Designing a nanobody against a bacterial DUF4258 domain-containing protein

This site poses the problem of covering greasy side chains without stranding the polar groups among them. On the target, a DUF4258 domain-containing protein, phenylalanines and a proline lie close to aspartates, arginines, a histidine and exposed backbone, all of which give up water when a binder arrives. Every structure and binding outcome here was computed, not measured.

Target sequence: MPEVREKIVWSLHAIKKLRIEGLRKKEVETSLKECIIIEDYSMEGRPFPGCLVLGFINSTPVHSVIAIDKDFDRIFVITVYKPSLERWEYDWKTRKKQN

Starting nanobody: DVQLQESGGGLVQAGGSLRLSCAASGSVFSGLITGWWRQAPGKEREFVARIINGRITELADSVKGRFTISIDSAENTLALQMNRLKPEDTAVYYCFAFEYGAYWGQGTQVTVSS

The two are predicted to dock like this:
């Protein structure tokens, strides 16, 4: 079998979050194909540029924190969750202000 | 707050070997990425070797076949065995761990004389 390099590598934490959130790995991966970057963490001095992205599984919003692995042309999924209206506006992209 | 401390650097002749070690104050070496990066004078810090999710080993092309990375879970240490060293390997070597945030050691100097 020819060796195939994985394009998406999941942290063990993110895999645990799939179960906690009731999300399926493959569906989250599909949601990343047309996701929108909503927060850019590249300026935080990390060796792996990172961002928070918004994607959808059907009508359900899903947030993923990903990091870029330039050396191997792939991404890491750091965590995933379903955003809540306690912390996010109805657009799922704007954080609510803290009172 | 995790502290990383490298040891084992020094001066060695080309063709020689060194073994670097990194001790951690917390349990970080089973995280997403742990490994070694290096920085030569006037150059950017570059990837050398890493272990992903405590299991998958990856090496930079320039060190494949010469360097080996490993974790000693009992001692909570990360090691880099460097064989057949070349002057081009001269750099400060940094221990690194990444999960939610990046943790860097202070670095250990490796100097390879021709």
């Amino acid at each position: 079998m020819p060796e195939v390099r994985e394009k998406i590598v999941w942290s063990l934490h993110a895999i645990k979050k799939l179960r906690i959130e009731g999300l399926r790995k493959k569906e989250v991966e599909t949601s990343l194909k047309e996701c929108i970057i909503i927060e850019d963490y590249s300026m935080e001095g990390r060796p792996f540029p990172g961002c928070l992205v918004l994607g959808f599984i059907n009508s359900t919003p899903v947030h993923s924190v990903i990091a870029i692995d330039k050396d191997f042309d792939r991404i890491f999924v750091i965590t995933v969750y379903k955003p809540s209206l306690e912390r996010w506006e109805y657009d799922w992209k704007t954080r609510k202000k803290q009172n | 707050d995790v502290q990383l401390q490298e040891s084992g650097g020094g001066l060695v002749q080309a063709g020689g070997s060194l073994r670097l070690s990194c001790a951690a104050s917390g349990s970080v070496f089973s995280g997403l990425i742990t490994g070694w990066w290096r920085q030569a004078p006037g150059k950017e810090r570059e990837f050398v070797a890493r272990i992903i999710n405590g299991r998958i080993t990856e090496l930079a092309d320039s060190v494949k076949g010469r360097f080996t990375i490993s974790i000693d879970s009992a001692e909570n240490t990360l090691a880099l065995q460097m064989n057949r060293l070349k002057p081009e390997d001269t750099a400060v070597y940094y221990c690194f761990a990444f999960e939610y945030g990046a943790y860097w050691g202070q670095g250990t100097q490796v100097t390879v004389s021709s």

Numbering runs sequentially along each chain, without an antibody scheme, and residues belong to the binder unless labelled as the target's. Each design was compared with the parent sequence, meaning the best so far.

The first design was R50→L/N53→P/Y100→W. In CDR2, R50 had formed a salt bridge with target D69, and N53 had hydrogen-bonded to the backbone of target W10 and L12. In CDR3, Y100 had touched target H13 and I78. The model suggested far lower affinity and could not place the nanobody reliably. Losing several polar interactions at once may have been responsible.

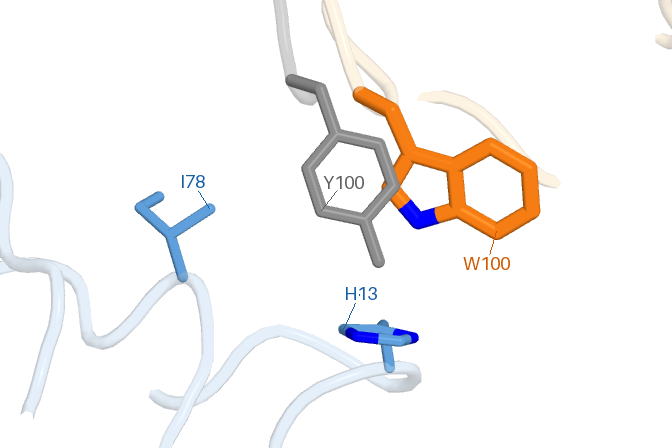
Y100→W, overlaid on the earlier pose near target H13 and I78, with the old side chain gray, the new one orange and target residues blue. Only one of the repeated predictions is pictured each time, with dashes for its possible hydrogen bonds; the text goes by what most predictions agree on, which may be fewer bonds.

In S30→G/F98→M/Y100→L, S30 of CDR1 had grazed target L12, F98 had rested on target F48 and I78, and Y100 had hydrogen-bonded to target H13. Predicted binding showed a gain, making this the parent sequence. M98 kept target F48, L100 lay against target H13, and R50 newly reached target F48. The hydrogen bond from position 100 therefore seemed dispensable.

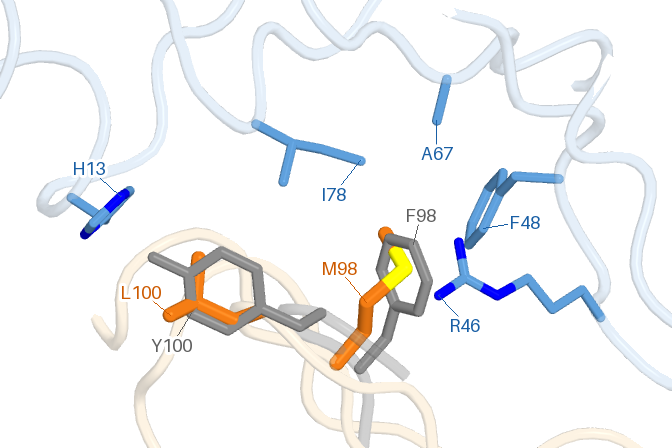
F98→M/Y100→L near target H13, F48 and I78.

R50→A/L100→E replaced an arginine that touched target F48 and F72 and paired with target D69 and D71, along with the leucine beside target H13. According to the prediction, it bound worse than the parent sequence. E100 hydrogen-bonded to the histidine, but A50 reached nothing consistently, probably leaving the aspartates without a partner.

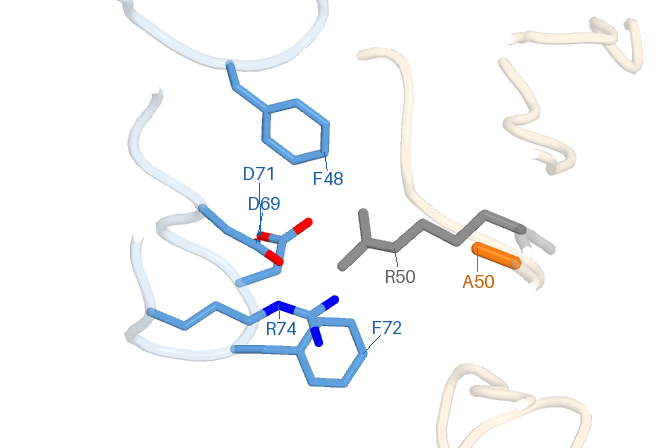
R50→A near target F48, D69, D71 and F72.

I33→V/R50→V/E58→Y altered that arginine, the CDR1 isoleucine on target F48 and F76, and the CDR2 glutamate paired with target R74. Modelled affinity fell. V33 kept its partners and Y58 hydrogen-bonded to target R74, but V50 made no lasting contact. A hydrogen bond was probably poor compensation for the lost salt bridges.

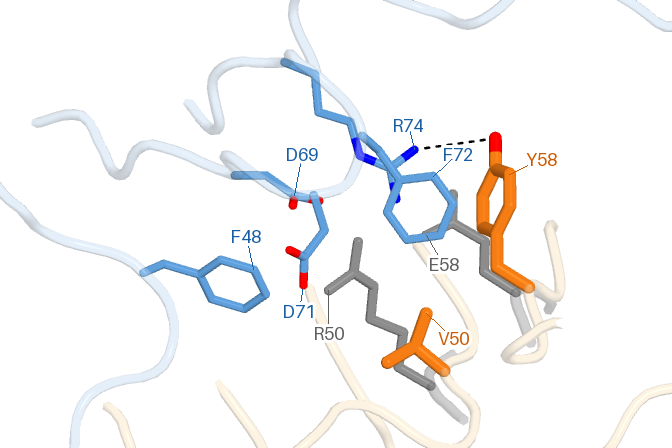
E58→Y/R50→V near target D69, D71, F72 and R74.

F96→W/L100→H changed the CDR3 ring lying on target P47 and F48 and the leucine at target H13. The predicted result was a large loss. W96 kept both partners and H100 gained a hydrogen bond to the histidine, while R50 lost target D71. The bulkier indole may have shifted the fit.

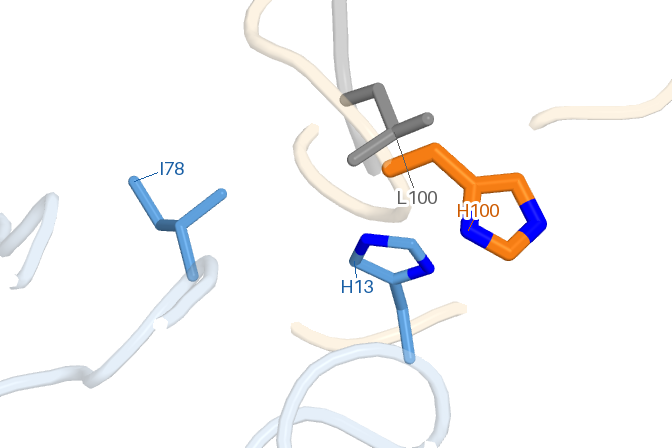
L100→H near target H13 and I78.

In L32→V/N53→S/L100→Q, L32 of CDR1 had covered target S11 and F76, N53 had bonded to the target W10 backbone, and L100 had met target H13. This variant was predicted to bind worse. V32 kept its partners and Q100 hydrogen-bonded to the histidine, but S53 seemed too short to hold the backbone.

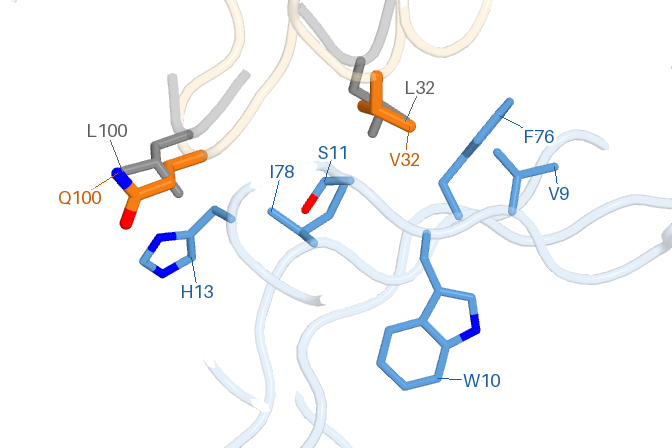
L32→V/L100→Q near target S11, H13 and F76.

N53→D/F96→L replaced the amide bonded to target W10 and the ring on target P47 and F48. The model put affinity far below that of the parent sequence. D53 lost the backbone bond, perhaps because a carboxylate cannot donate hydrogen, and both L96 and M98 were out of contact with target F48.

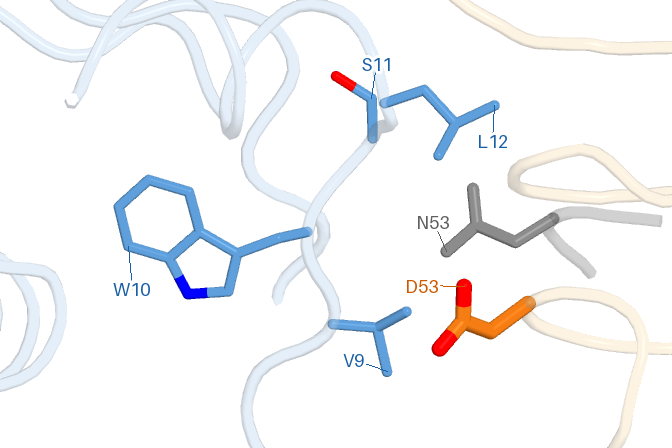
N53→D near target V9, W10 and L12.

L32→I/R50→K/I52→R changed the two aliphatic residues on target F76 and the arginine at target D69 and D71. Computed binding dropped sharply. I32 touched more of the target and R52 paired with target E6, but K50 reached neither aspartate. Both new cations sat near target R74, where repulsion was plausible.

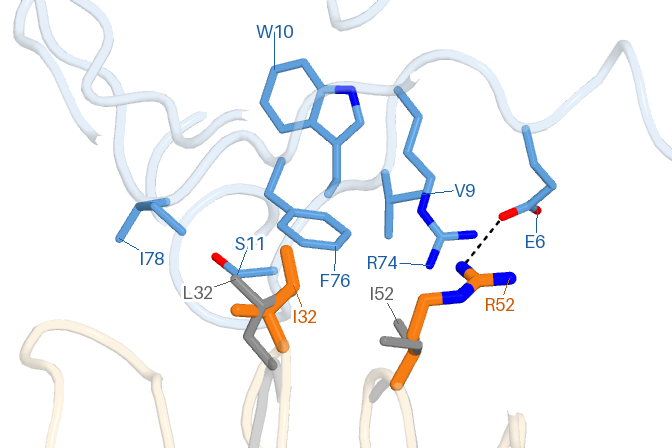
L32→I/I52→R near target E6, R74 and F76.

L100→G/G101→I removed the side chain at target H13 and enlarged a CDR3 glycine that had no regular partner. The prediction was about level with the parent sequence, which was retained. G100 only skimmed target R46 and I78, and I101 found no partner, suggesting that the leucine was not essential.

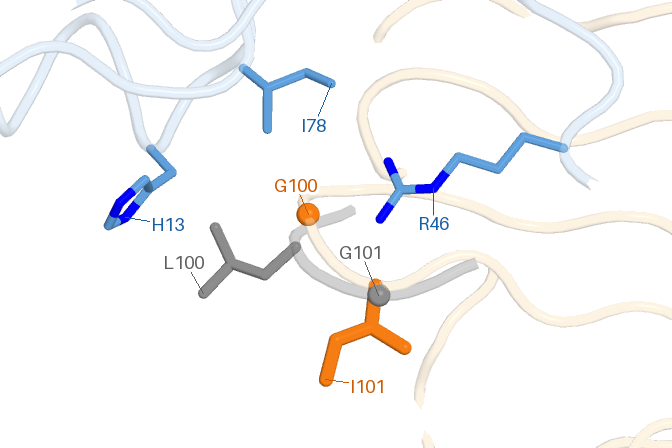
L100→G/G101→I near target H13, R46 and I78.

N53→F/F96→V/M98→Y altered the backbone bond to target W10 and the CDR3 residues covering target P47 and F48. Predicted affinity was much lower. No dependable binding geometry emerged, so the loss could not be traced to particular contacts.

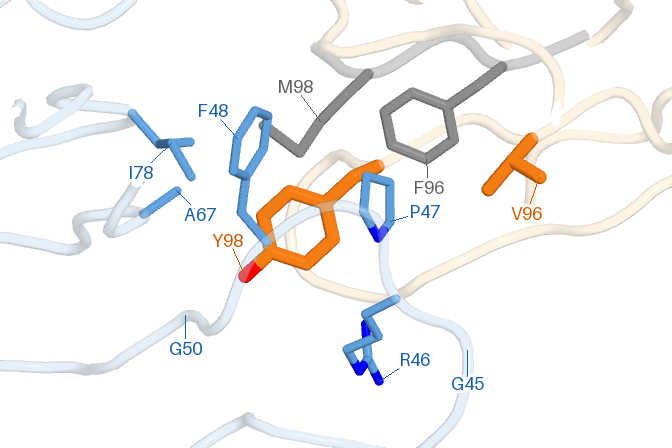
M98→Y/F96→V near target P47, F48 and I78.

In I52→A/N53→S/G101→N, I52 had leaned on target F76, N53 had bonded to target W10, and G101 had been free. The computed outcome was a large loss. A52 scarcely reached the ring, S53 again missed the backbone bond, and N101 added no contact. Shortening both neighbours probably loosened CDR2.

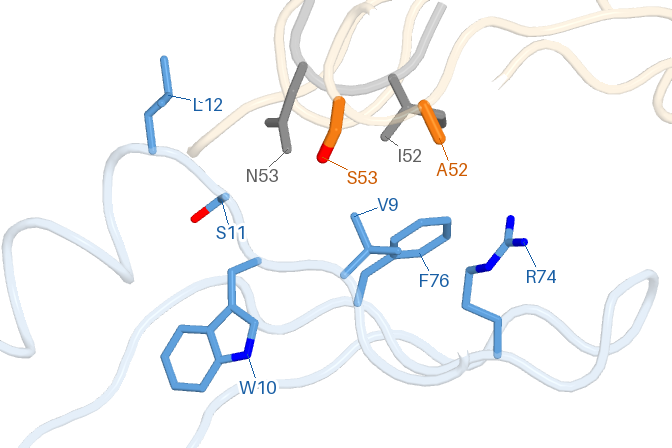
N53→S/I52→A near target W10 and F76.

R50→K/N53→F again changed the partners of the target's aspartates and W10 backbone. The variant was predicted to bind less well. K50 kept target D69 but lost target D71 and F72. F53 spread over target V9, W10, S11 and F76, while L32 lost its contacts. Lysine apparently could not match the reach of arginine's broad guanidinium.

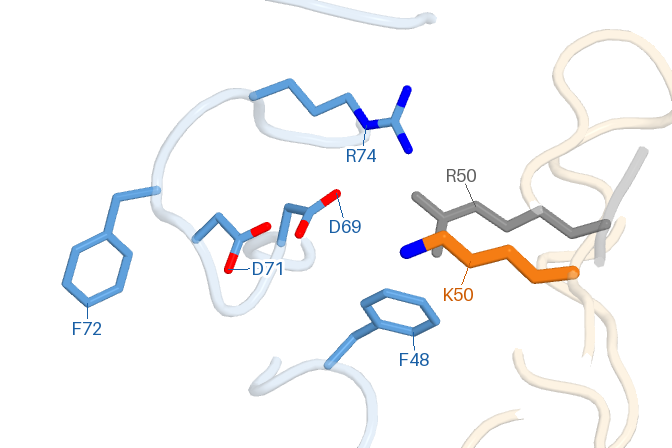
R50→K near target D69, D71 and F72.

F96→W/L100→E revisited the ring on target P47 and F48 and the leucine at target H13. The model suggested much weaker binding. W96 kept its partners and E100 hydrogen-bonded to the histidine, but R50 lost target F48 and D71. Both W96 designs had now disturbed R50, consistent with an oversized ring.

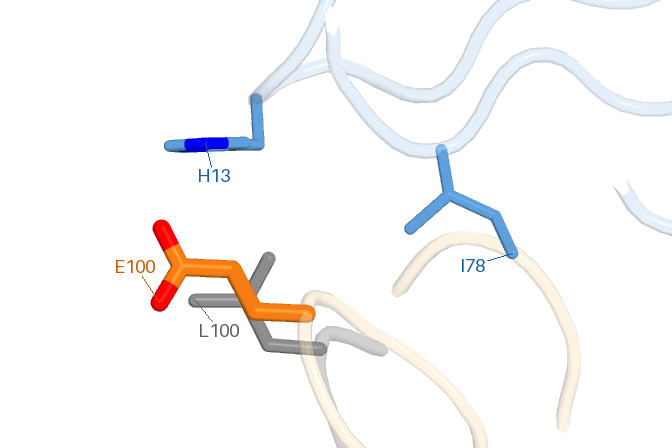
L100→E near target H13 and I78.

I52→V/E99→D shortened the isoleucine on target F76 and a CDR3 glutamate that had brushed target H13 and I78. Predicted binding improved, and this became the parent sequence. V52 lightly touched target V9 and R74, and D99 lightly touched target S11 and I78. These faint contacts did not explain the gain.

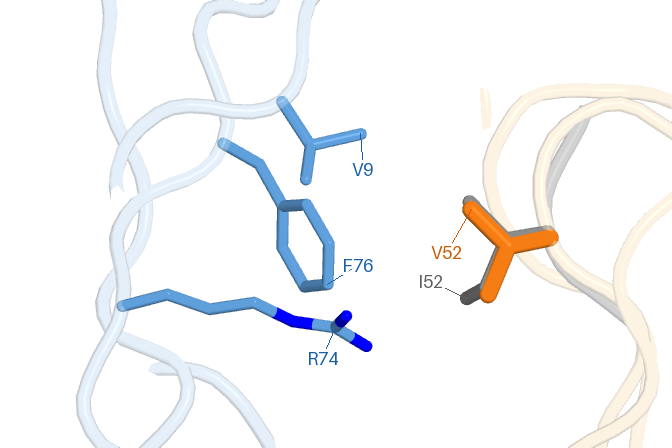
I52→V near target V9, R74 and F76.

In I56→S/L100→Y/G101→D, only L100 had had a steady partner, target H13. The variant was predicted to bind better and became the parent sequence. Y100 lay against target H13 and T79, its backbone hydrogen-bonded to target R46, and D101 came near that arginine. S56 stayed clear, while D99 settled against target S11 and L12 and bonded to the latter's backbone. CDR3 as a whole seemed better seated, though no mutation could be credited alone.

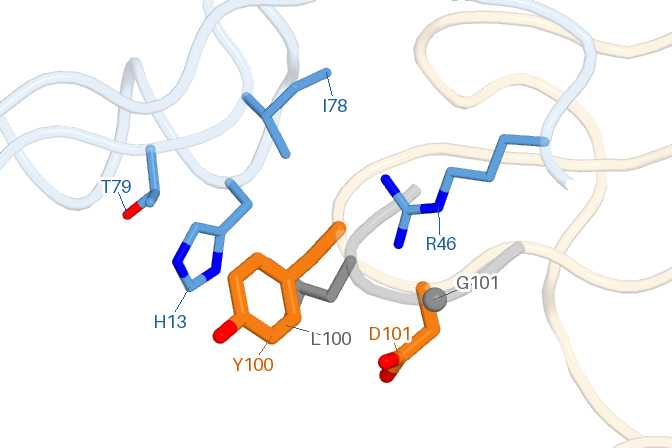
L100→Y/G101→D near target H13, R46 and T79.

G30→D/I33→V changed a glycine grazing target L12 and the isoleucine on target F48 and F76. Modelled affinity fell far below that of the parent sequence. Both positions kept their contacts, but D99 lost target S11 and L12. An added negative charge near target L12 may have displaced it.

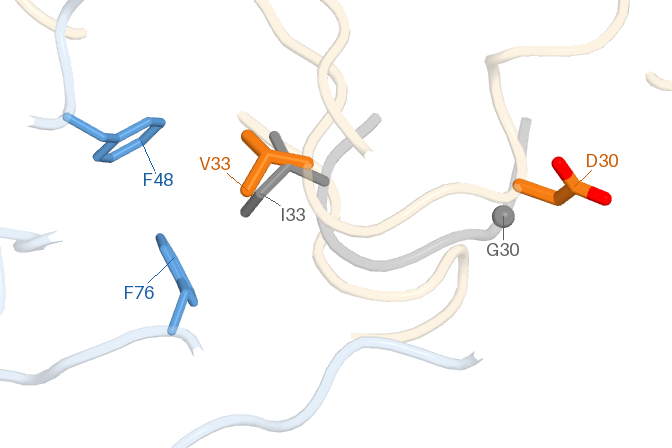
I33→V/G30→D, with target F48 and F76.

In F96→R/Y100→W/A102→V, F96 had touched target P47, Y100 had engaged target H13, T79 and R46, and A102 had rested on target R46. The predicted result was a large loss. W100 lacked the backbone bond, V102 left the arginine, and framework W37 lost target F48. R96 still met the proline, but a charge probably suited that nonpolar patch poorly.

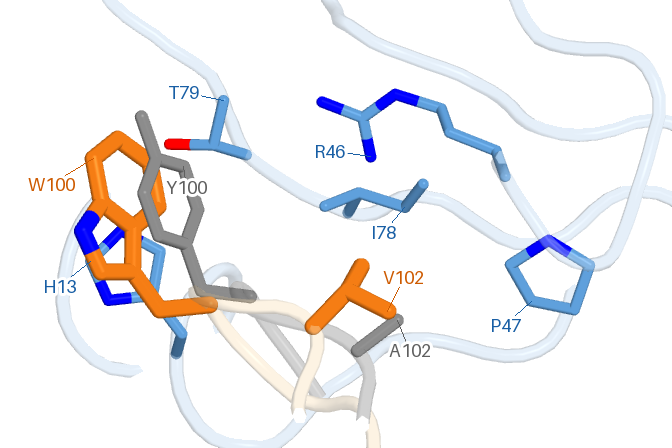
Y100→W/A102→V near target H13, R46, P47 and T79.

R50→D/N53→M/E58→I replaced the partners of target D69 and D71, of the target W10 backbone, and of target R5 and R74. According to the prediction, it bound far worse. D50 paired with target R74, M53 touched target L12, and I58 lay on target F72 and R74. These contacts apparently could not replace the original polar network.

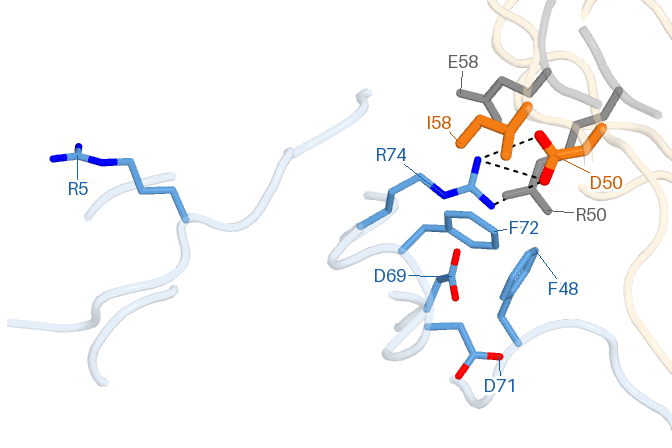
R50→D/E58→I near target R5, D69, D71 and R74.

The best design overall carried S30→G/I52→V/I56→S/F98→M/E99→D/G101→D, with tyrosine restored at position 100. It was predicted to bind far better than the starting nanobody, with a confidently modelled interface.

Final sequence: DVQLQESGGGLVQAGGSLRLSCAASGSVFGGLITGWWRQAPGKEREFVARIVNGRSTELADSVKGRFTISIDSAENTLALQMNRLKPEDTAVYYCFAMDYDAYWGQGTQVTVSS

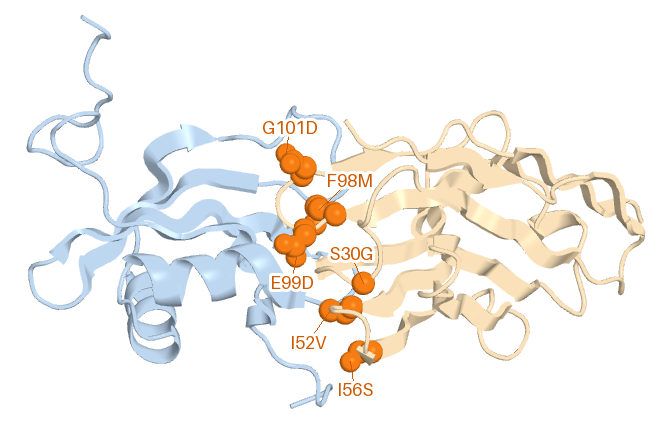
The final complex, with the target pale blue, the binder pale orange and side chains that differ from the start as orange spheres.

The predictions favored nonpolar cover for the target's greasy patches: W37, F96, M98 and W104 around target P47 and F48, L32 and I33 on target F76, and F47 on target F72. They also favored specific polar partners, namely arginine at 50 for target D69 and D71, glutamate at 58 for target R5 and R74, and asparagine at 53 for the target W10 backbone. In CDR3, the preferred arrangement put D99 by the backbone of target L12 and H13, and Y100 against target H13 and T79, although position 100 tolerated some variety.

Every design that replaced R50, N53 or F96 was predicted to lose affinity, even with similar side chains. Those mutations always came with others, so the evidence is a recurring pattern and does not isolate a cause. The predictions argued against changing these positions, shortening I33, crowding target R74 with more positive charge, or relying on a side-chain hydrogen bond to target H13 to offset losses elsewhere.